# Substitutions in a minibinder against a Roadblock/LAMTOR2 domain protein

The starting design is a 66-residue minibinder with a helix and four strands. Its target is a Roadblock/LAMTOR2 domain-containing protein from Nitrosopumilaceae.

Target sequence: MKDEIKVLSQIDKTSYVNLCKSILDLEQNIFFVGIINNHGRLVDFVKKQNKMTQSLESMDLDMICMQARLYMSMQSDHDENLGRFGHCITEREKTTMLTIPTIYGTVLVISSNEIDSKELIQKIFQVTDNSCFAQILNPC

Starting design: MTLKEIVERVLSKLDELGADEIEHVMKDPNGVKVRAIAAREPDGVHINIAIRSPDGTVRYKSVLVQ

Backbone model:
Amino acid sequence: MKDEIKVLSQIDKTSYVNLCKSILDLEQNIFFVGIINNHGRLVDFVKKQNKMTQSLESMDLDMICMQARLYMSMQSDHDENLGRFGHCITEREKTTMLTIPTIYGTVLVISSNEIDSKELIQKIFQVTDNSCFAQILNPC
Amino acid sequence: MTLKEIVERVLSKLDELGADEIEHVMKDPNGVKVRAIAAREPDGVHINIAIRSPDGTVRYKSVLVQ
Repeated sequence: MKDEIKVLSQIDKTSYVNLCKSILDLEQNIFFVGIINNHGRLVDFVKKQNKMTQSLESMDLDMICMQARLYMSMQSDHDENLGRFGHCITEREKTTMLTIPTIYGTVLVISSNEIDSKELIQKIFQVTDNSCFAQILNPC
Repeated sequence: MTLKEIVERVLSKLDELGADEIEHVMKDPNGVKVRAIAAREPDGVHINIAIRSPDGTVRYKSVLVQ
């Protein structure tokens, strides 16, 4: 039986609510933006008050966040052969979910299907790269 | 590998390393792959576990140890 163990860097406990607001404002159809820490807990979020977000209150967000974090970790096993994991787009009948690793944690975005997912991801990259911590994101 | 065994091994390694947060990957001879992310929090140790069977199916478990 082989064990592989990695000590994880503790994510700064600084509030990232303003980053979440900036992402929420990129696209009218986004109704949820959250930050998931290294072990899969939702630590900061913003959401719009509309009919779509009413269903989010009854949704098992804890399980969704934990599964998203573990999925990303499982995908990193393939980095040597496939290259580094970038992001995940999950398209559902009514919604699109984006899962994006950043130095702030994993960004989770939930929107309606009426978006251009690739264009939105590029906008999110700019906001996360150009935040007050953007110089930390580009060490090389 | 049982859930109890997974939790015990993860807690043991967390203590051995003196770390607050680890990722612990375990693979048994039957091809079952277990990935656990454990974090020490004020309310206890949170352990989130993905268990992948050889057929590719994944089960998820979340445990709080107080």

All structures and binding effects here come from computational prediction, not laboratory measurement.

The binder's first strand pairs, backbone to backbone, with the target's N-terminal segment from Lys2 to Leu8, which the binder's helix also touches. The other strands cover target His39 and a target helix bearing Met66, Leu70, Met74 and Asp77. Each mutant is built on the running best, initially this design. Residues belong to the binder unless marked as the target's.

## Glutamate 21 to asparagine, glutamate 23 to tyrosine, alanine 50 to valine

Glu21 hydrogen-bonds to target His39, Glu23 forms a salt bridge with target Lys6, and Ala50 rests on target Leu70. Next to the running best, this mutant is predicted to bind far worse. It has no reliable placement on the target, so lost charge and added bulk are only possible explanations.

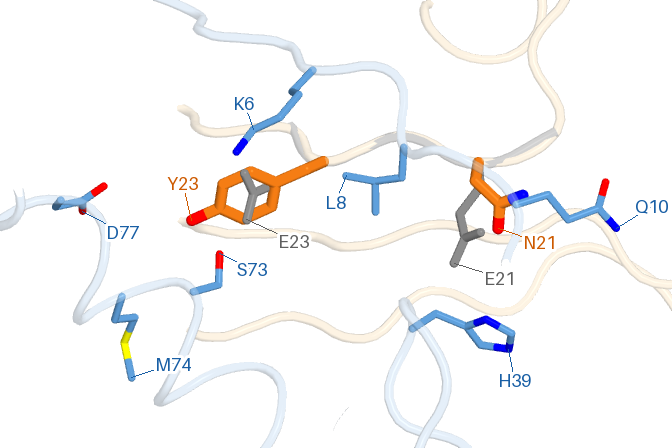
Asn21 and Tyr23 overlaid on the earlier pose near target Lys6 and His39, with old side chains gray, new ones orange and target residues blue. The close-ups each come from a single predicted structure, whose polar contacts are dashed; a bond that most other predictions lack is treated as absent in the text.

## Valine 25 to lysine, tyrosine 60 to glutamine

Val25 pairs with the backbone of target Glu4, while Tyr60 covers target Met66, Gln67 and Leu70. This binder is expected to hold the target less avidly. Its pose is uncertain, but glutamine may cover that largely nonpolar patch less well than a ring.

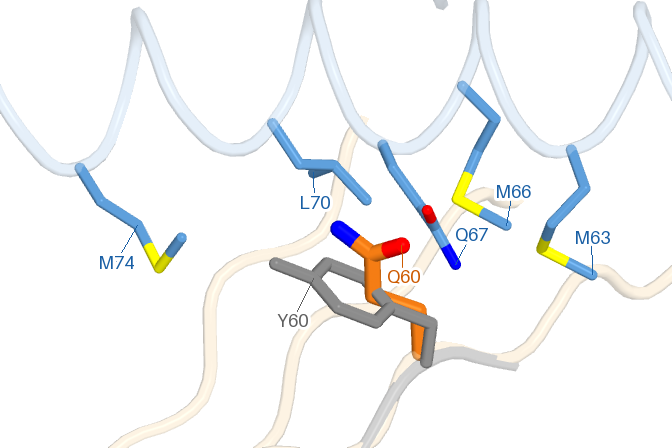
Gln60 overlaid on the earlier pose near target Met66 and Leu70.

## Histidine 24 to isoleucine, tyrosine 60 to lysine

His24 hydrogen-bonds to target Asp3 and touches target Ile5; Tyr60 lies on the target helix. Predicted binding goes down. No dependable contacts emerge, though a charge beside target Leu70 could be costly.

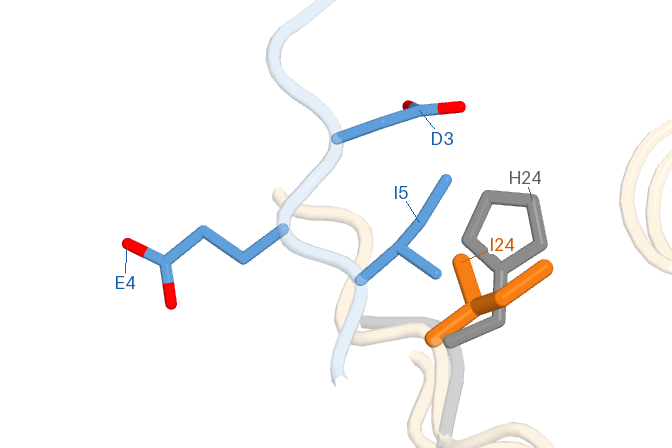
Ile24 overlaid on the earlier pose near target Asp3 and Ile5.

## Glutamate 21 to asparagine, glutamate 23 to aspartate

Glu21 reaches target His39, and Glu23 reaches target Lys6 and Ser73. The mutant is modelled as binding worse than the running best. Its placement is unresolved; shortening residue 23 may leave those partners out of reach.

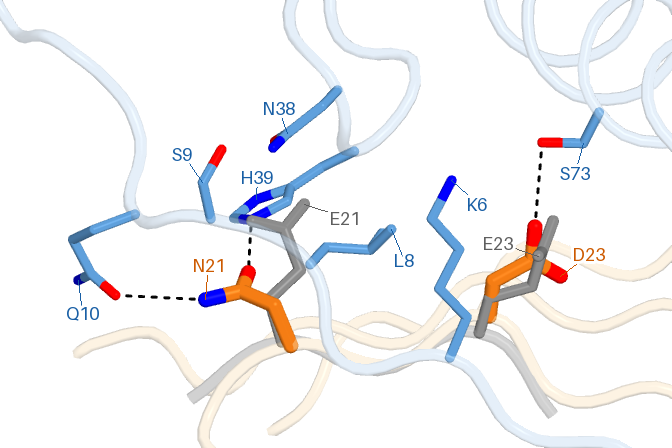
Asn21 and Asp23 with target Lys6, His39 and Ser73.

## Isoleucine 22 to valine, arginine 35 to methionine

Ile22 sits against target Ile5 and Val7. Arg35 touches target Ser73 and Met74 and pairs with target Asp77. Weaker binding is expected. The geometry is uncertain, but methionine's inability to form that salt bridge may contribute.

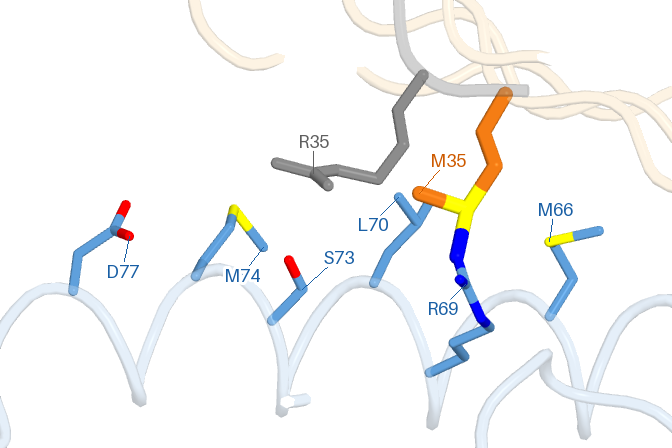
Met35 with target Ser73, Met74 and Asp77.

## Glutamate 23 to lysine, arginine 35 to valine, tyrosine 60 to threonine

Glu23 and Arg35 form salt bridges with target Lys6 and Asp77 respectively, and Tyr60 covers target Leu70. Computed binding falls. No clear pose results, plausibly because neither charge pair can survive and Lys23 would face another lysine.

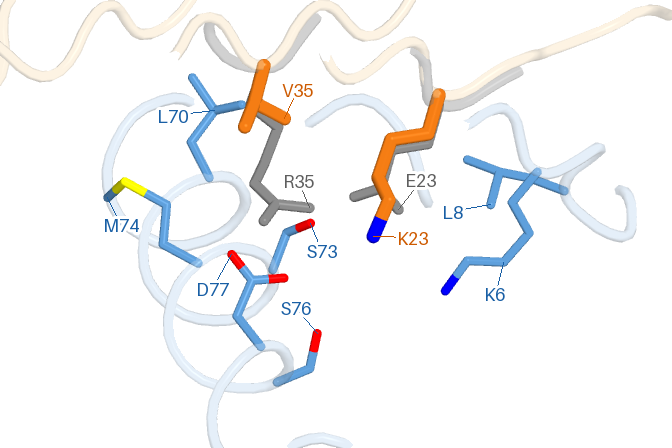
Lys23 and Val35 overlaid on the earlier pose near target Lys6 and Asp77.

## Asparagine 48 to aspartate, lysine 61 to arginine

Asn48 hydrogen-bonds to the backbone of target His39 and contacts target Met66, which Lys61 only grazes. This mutant is predicted to bind worse. It cannot be placed reliably; losing asparagine's hydrogen-bond donor could matter.

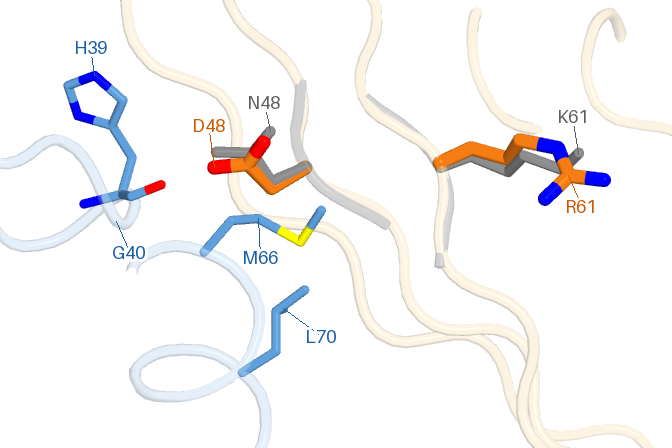
Asp48 and Arg61 overlaid on the earlier pose near target His39 and Met66.

## Methionine 1 to isoleucine, glutamate 41 to tryptophan

Met1 touches the target's own Met1, and Glu41 hydrogen-bonds to target His39. The binder is expected to attach less avidly. Its contacts are uncertain, but tryptophan may be too bulky beside this polar loop.

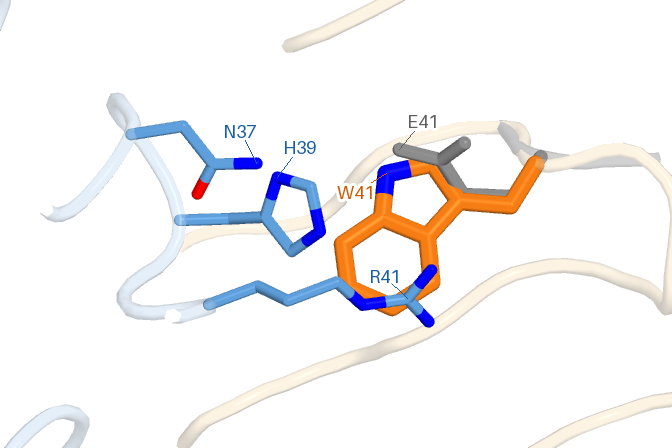
Trp41 overlaid on the earlier pose near target His39 and Arg41.

## Lysine 13 to tryptophan, lysine 27 to leucine, glutamate 41 to serine

Lys13 leans on target Ile5, Lys27 pairs with the backbone of target Lys2, and Glu41 meets target His39. Predicted binding drops. With no trustworthy pose, the contacts cannot explain why.

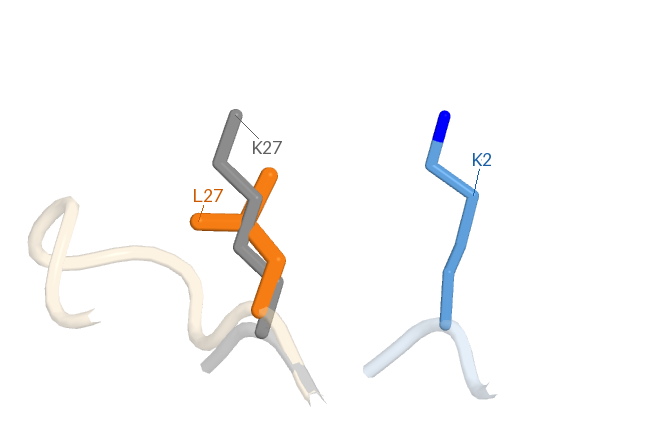
Leu27 overlaid on the earlier pose near target Lys2.

## Glutamate 21 to aspartate, isoleucine 22 to leucine

Glu21 hydrogen-bonds to target Leu8 and His39, while Ile22 contacts target Ile5 and Val7. Next to the running best, this mutant is predicted to bind far better, and both substitutions are carried forward.

Asp21 lies against target Leu8 and His39, hydrogen-bonding to the leucine's backbone and to the histidine. Leu22 keeps only target Ile5. Elsewhere, Arg35 gains target Leu70, while Ala19 loses target Val7 and Glu41 loses its hydrogen bond to target His39. The shorter acid and the relocated branch may seat the strand better, but their contributions cannot be separated.

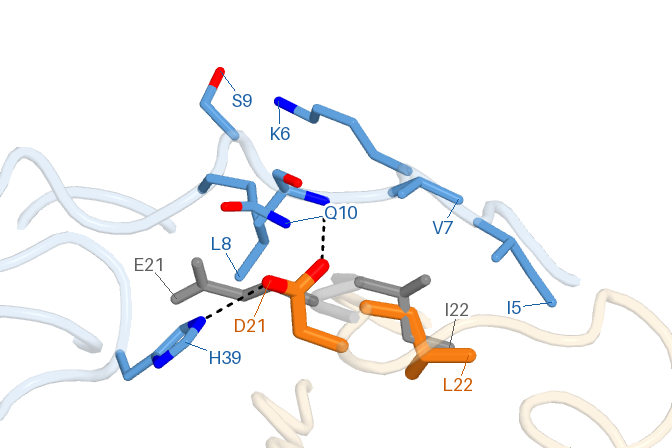
Asp21 and Leu22 with target Ile5, Leu8 and His39.

## Glutamate 23 to tryptophan, lysine 27 to isoleucine, aspartate 28 to glutamate

Glu23 bonds with target Lys6 and Ser73; Lys27 and Asp28 skim the target's N-terminus. Far less avid binding is expected than for the new running best. No convincing pose appears, perhaps because a large ring cannot replace glutamate's polar links.

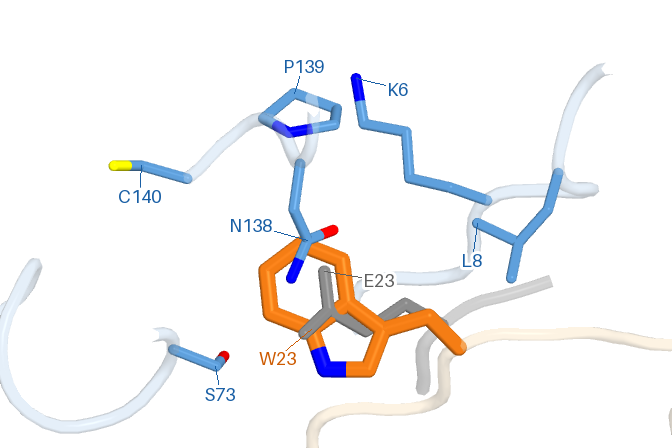
Trp23 with target Lys6, Leu8 and Ser73.

## Methionine 26 to alanine, glutamate 41 to histidine, serine 62 to aspartate

Glu41 now forms a salt bridge with target Arg41. Met26 brushes target Lys2 and Asp3, and Ser62 brushes target Met66. Computed binding falls steeply. The placement is doubtful, and the lost charge pair is one candidate cause.

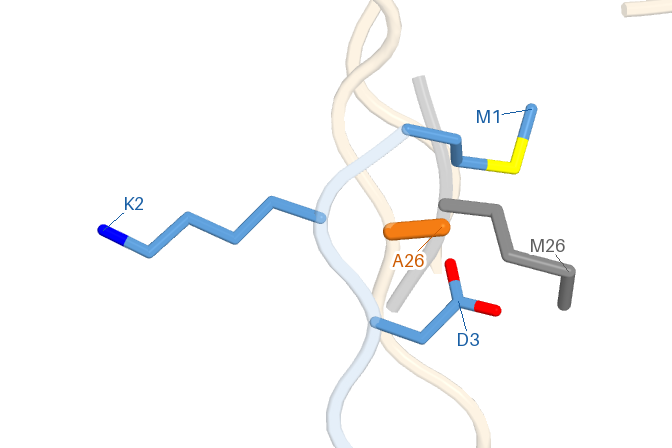
Ala26 with target Met1, Lys2 and Asp3.

## Aspartate 28 to isoleucine, tyrosine 60 to glutamine

Asp28 hardly reaches target Met1, whereas Tyr60 covers target Met66, Gln67 and Leu70. The mutant is modelled as binding far worse. Its pose is unresolved. Repeated losses on replacing Tyr60 suggest that the ring matters, although it is never changed alone.

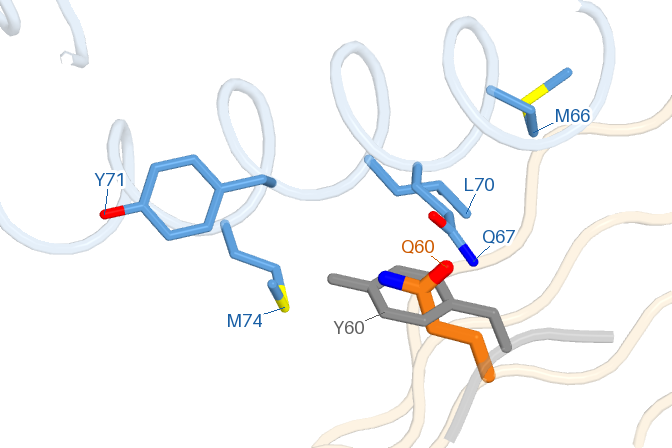
Gln60 with target Met66, Gln67 and Leu70.

## Histidine 24 to valine, lysine 27 to tyrosine, alanine 39 to tyrosine

His24 contacts target Asp3 and Ile5, Lys27 grazes target Met1 and Lys2, and Ala39 touches target His39. This binder is expected to hold the target more avidly, and it becomes the running best.

Val24 keeps target Ile5, Tyr27 makes only glancing contact, and Tyr39 spans target His39 and Arg41. Target Asp3 gains a salt bridge from Lys13 and contact with Met26, while Arg35 loses its hydrogen bond to target Ser73. Wider coverage of the loop may help, as may valine's preference for strands.

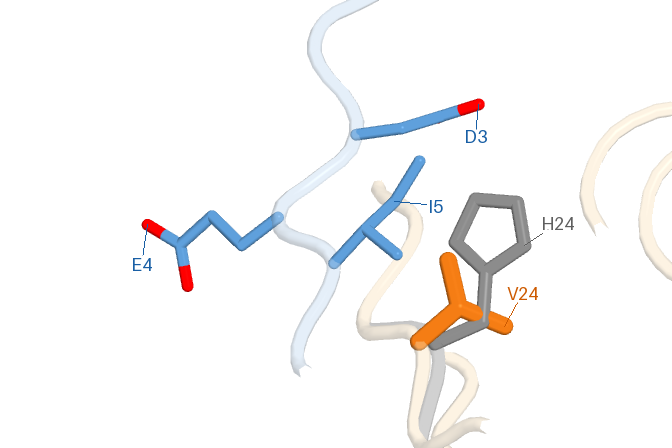
Val24 with target Asp3, Glu4 and Ile5.

## Tyrosine 27 to lysine, tyrosine 39 to tryptophan, lysine 61 to leucine

Tyr39 lies against target His39 and Arg41; Tyr27 skims the target's N-terminus and Lys61 skims target Met66. Predicted binding goes down. Trp39 keeps both partners and adds a hydrogen bond to target His39, while Lys27 and Leu61 stay peripheral. Lys13 loses its salt bridge to target Asp3, which may outweigh the new bond.

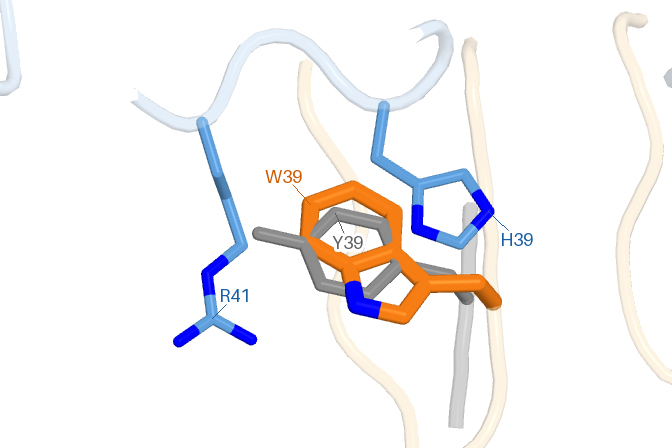
Trp39 with target His39 and Arg41.

## Arginine 52 to glutamine, lysine 61 to leucine

Arg52 has no consistent target partner, and Lys61 just reaches target Met66. Next to the running best, this mutant is predicted to bind better, so both substitutions are kept.

Neither new side chain gains a contact, though Glu23 acquires a salt bridge with target Arg69. Local contacts do not explain the gain; reduced positive charge or a steadier sheet might.

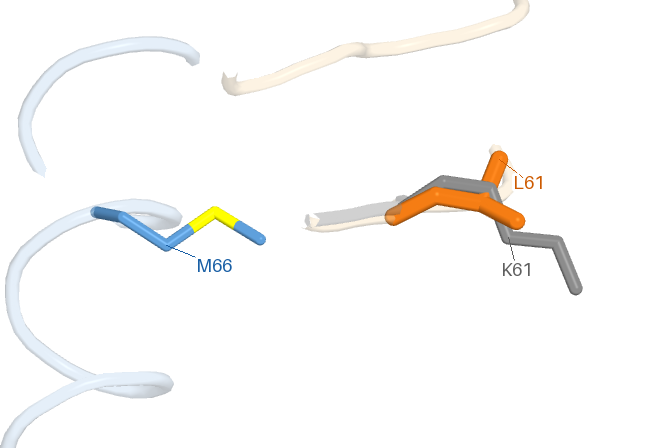
Leu61 with target Met66.

## Leucine 17 to histidine, glutamate 23 to glycine, alanine 50 to serine

Leu17 grazes target Ile5 and Val7, and Ala50 meets target Leu70. Glu23 links target Arg69, Ser73 and the backbone of target Lys6. Far weaker binding is expected. No reliable pose remains; glycine removes the side-chain links and may loosen the pairing strand.

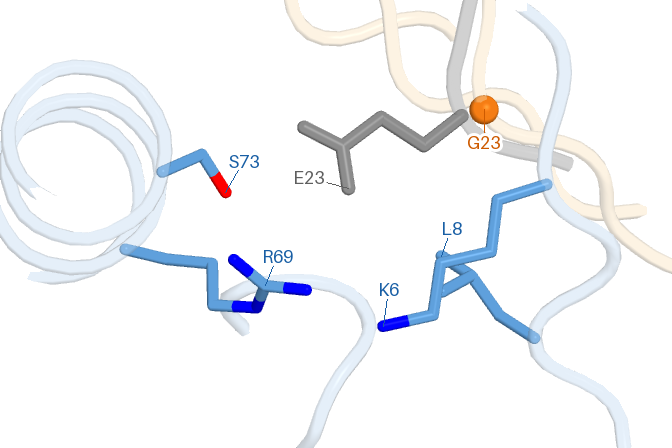
Gly23 overlaid on the earlier pose near target Lys6, Arg69 and Ser73.

## Leucine 22 to isoleucine, tyrosine 27 to lysine, tyrosine 39 to valine

Leu22 contacts target Ile5, Tyr27 now rests on target Met1, and Tyr39 covers target His39 and Arg41. Computed binding drops sharply. The new contacts are uncertain, but all three positions changed during earlier gains, so that packing may be undone.

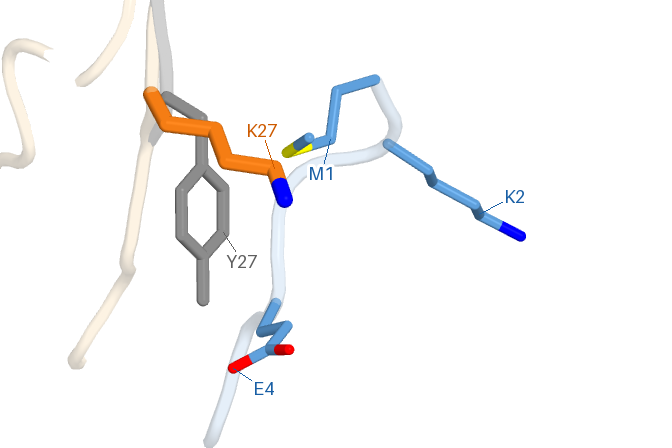
Lys27 overlaid on the earlier pose near target Met1, Lys2 and Glu4.

## Valine 25 to tyrosine, glutamate 41 to aspartate

Val25 pairs with the backbone of target Glu4, and Glu41 forms a salt bridge with target Arg41. The mutant is predicted to bind worse. Tyr25 keeps the pairing and adds packing against target Glu4, but Asp41 has no stable partner, and Lys33 loses its bridge to target Asp77. Aspartate is probably too short here.

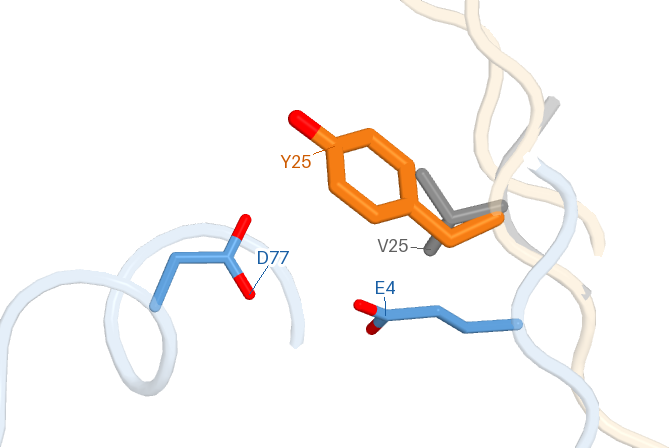
Tyr25 with target Glu4 and Asp77.

## What this target wants from a binder

The overall best design carries Asp21, Leu22, Val24, Tyr27, Tyr39, Gln52 and Leu61. It is predicted to bind far better than the start, with a confidently modelled interface.

Final sequence: MTLKEIVERVLSKLDELGADDLEVVMYDPNGVKVRAIAYREPDGVHINIAIQSPDGTVRYLSVLVQ

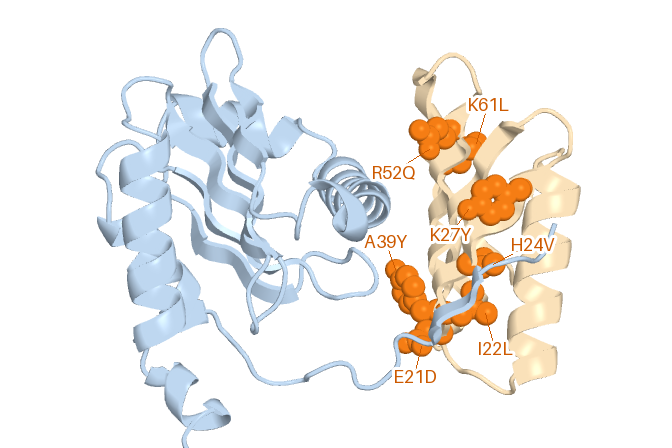
The final complex, with the target pale blue, the binder pale orange and substituted side chains as orange spheres.

The predictions favor a first strand that pairs with the target's backbone through residues 23 and 25. Along it, they favor a short acid at 21 for target Leu8 and His39, aliphatic side chains at 22 and 24 for target Ile5, and glutamate at 23 for target Arg69 and Ser73.

On the target helix, the favored design covers Met66, Leu70 and Met74 with the binder's Ile37, Ala50, Val58 and aromatic Tyr60. At the target's His39 loop, it offers a tyrosine at 39, a neutral amide at 48 and a glutamate at 41 long enough to reach target Arg41. Basic residues complete the interface: Arg9 and Lys13 face target Asp3, and Lys33 and Arg35 face target Asp77.

The predictions disfavor replacing Glu23, Arg35 or Glu41, or exchanging Tyr60 for a nonaromatic polar residue. Because every mutant combines substitutions, each preference for a single position remains an inference.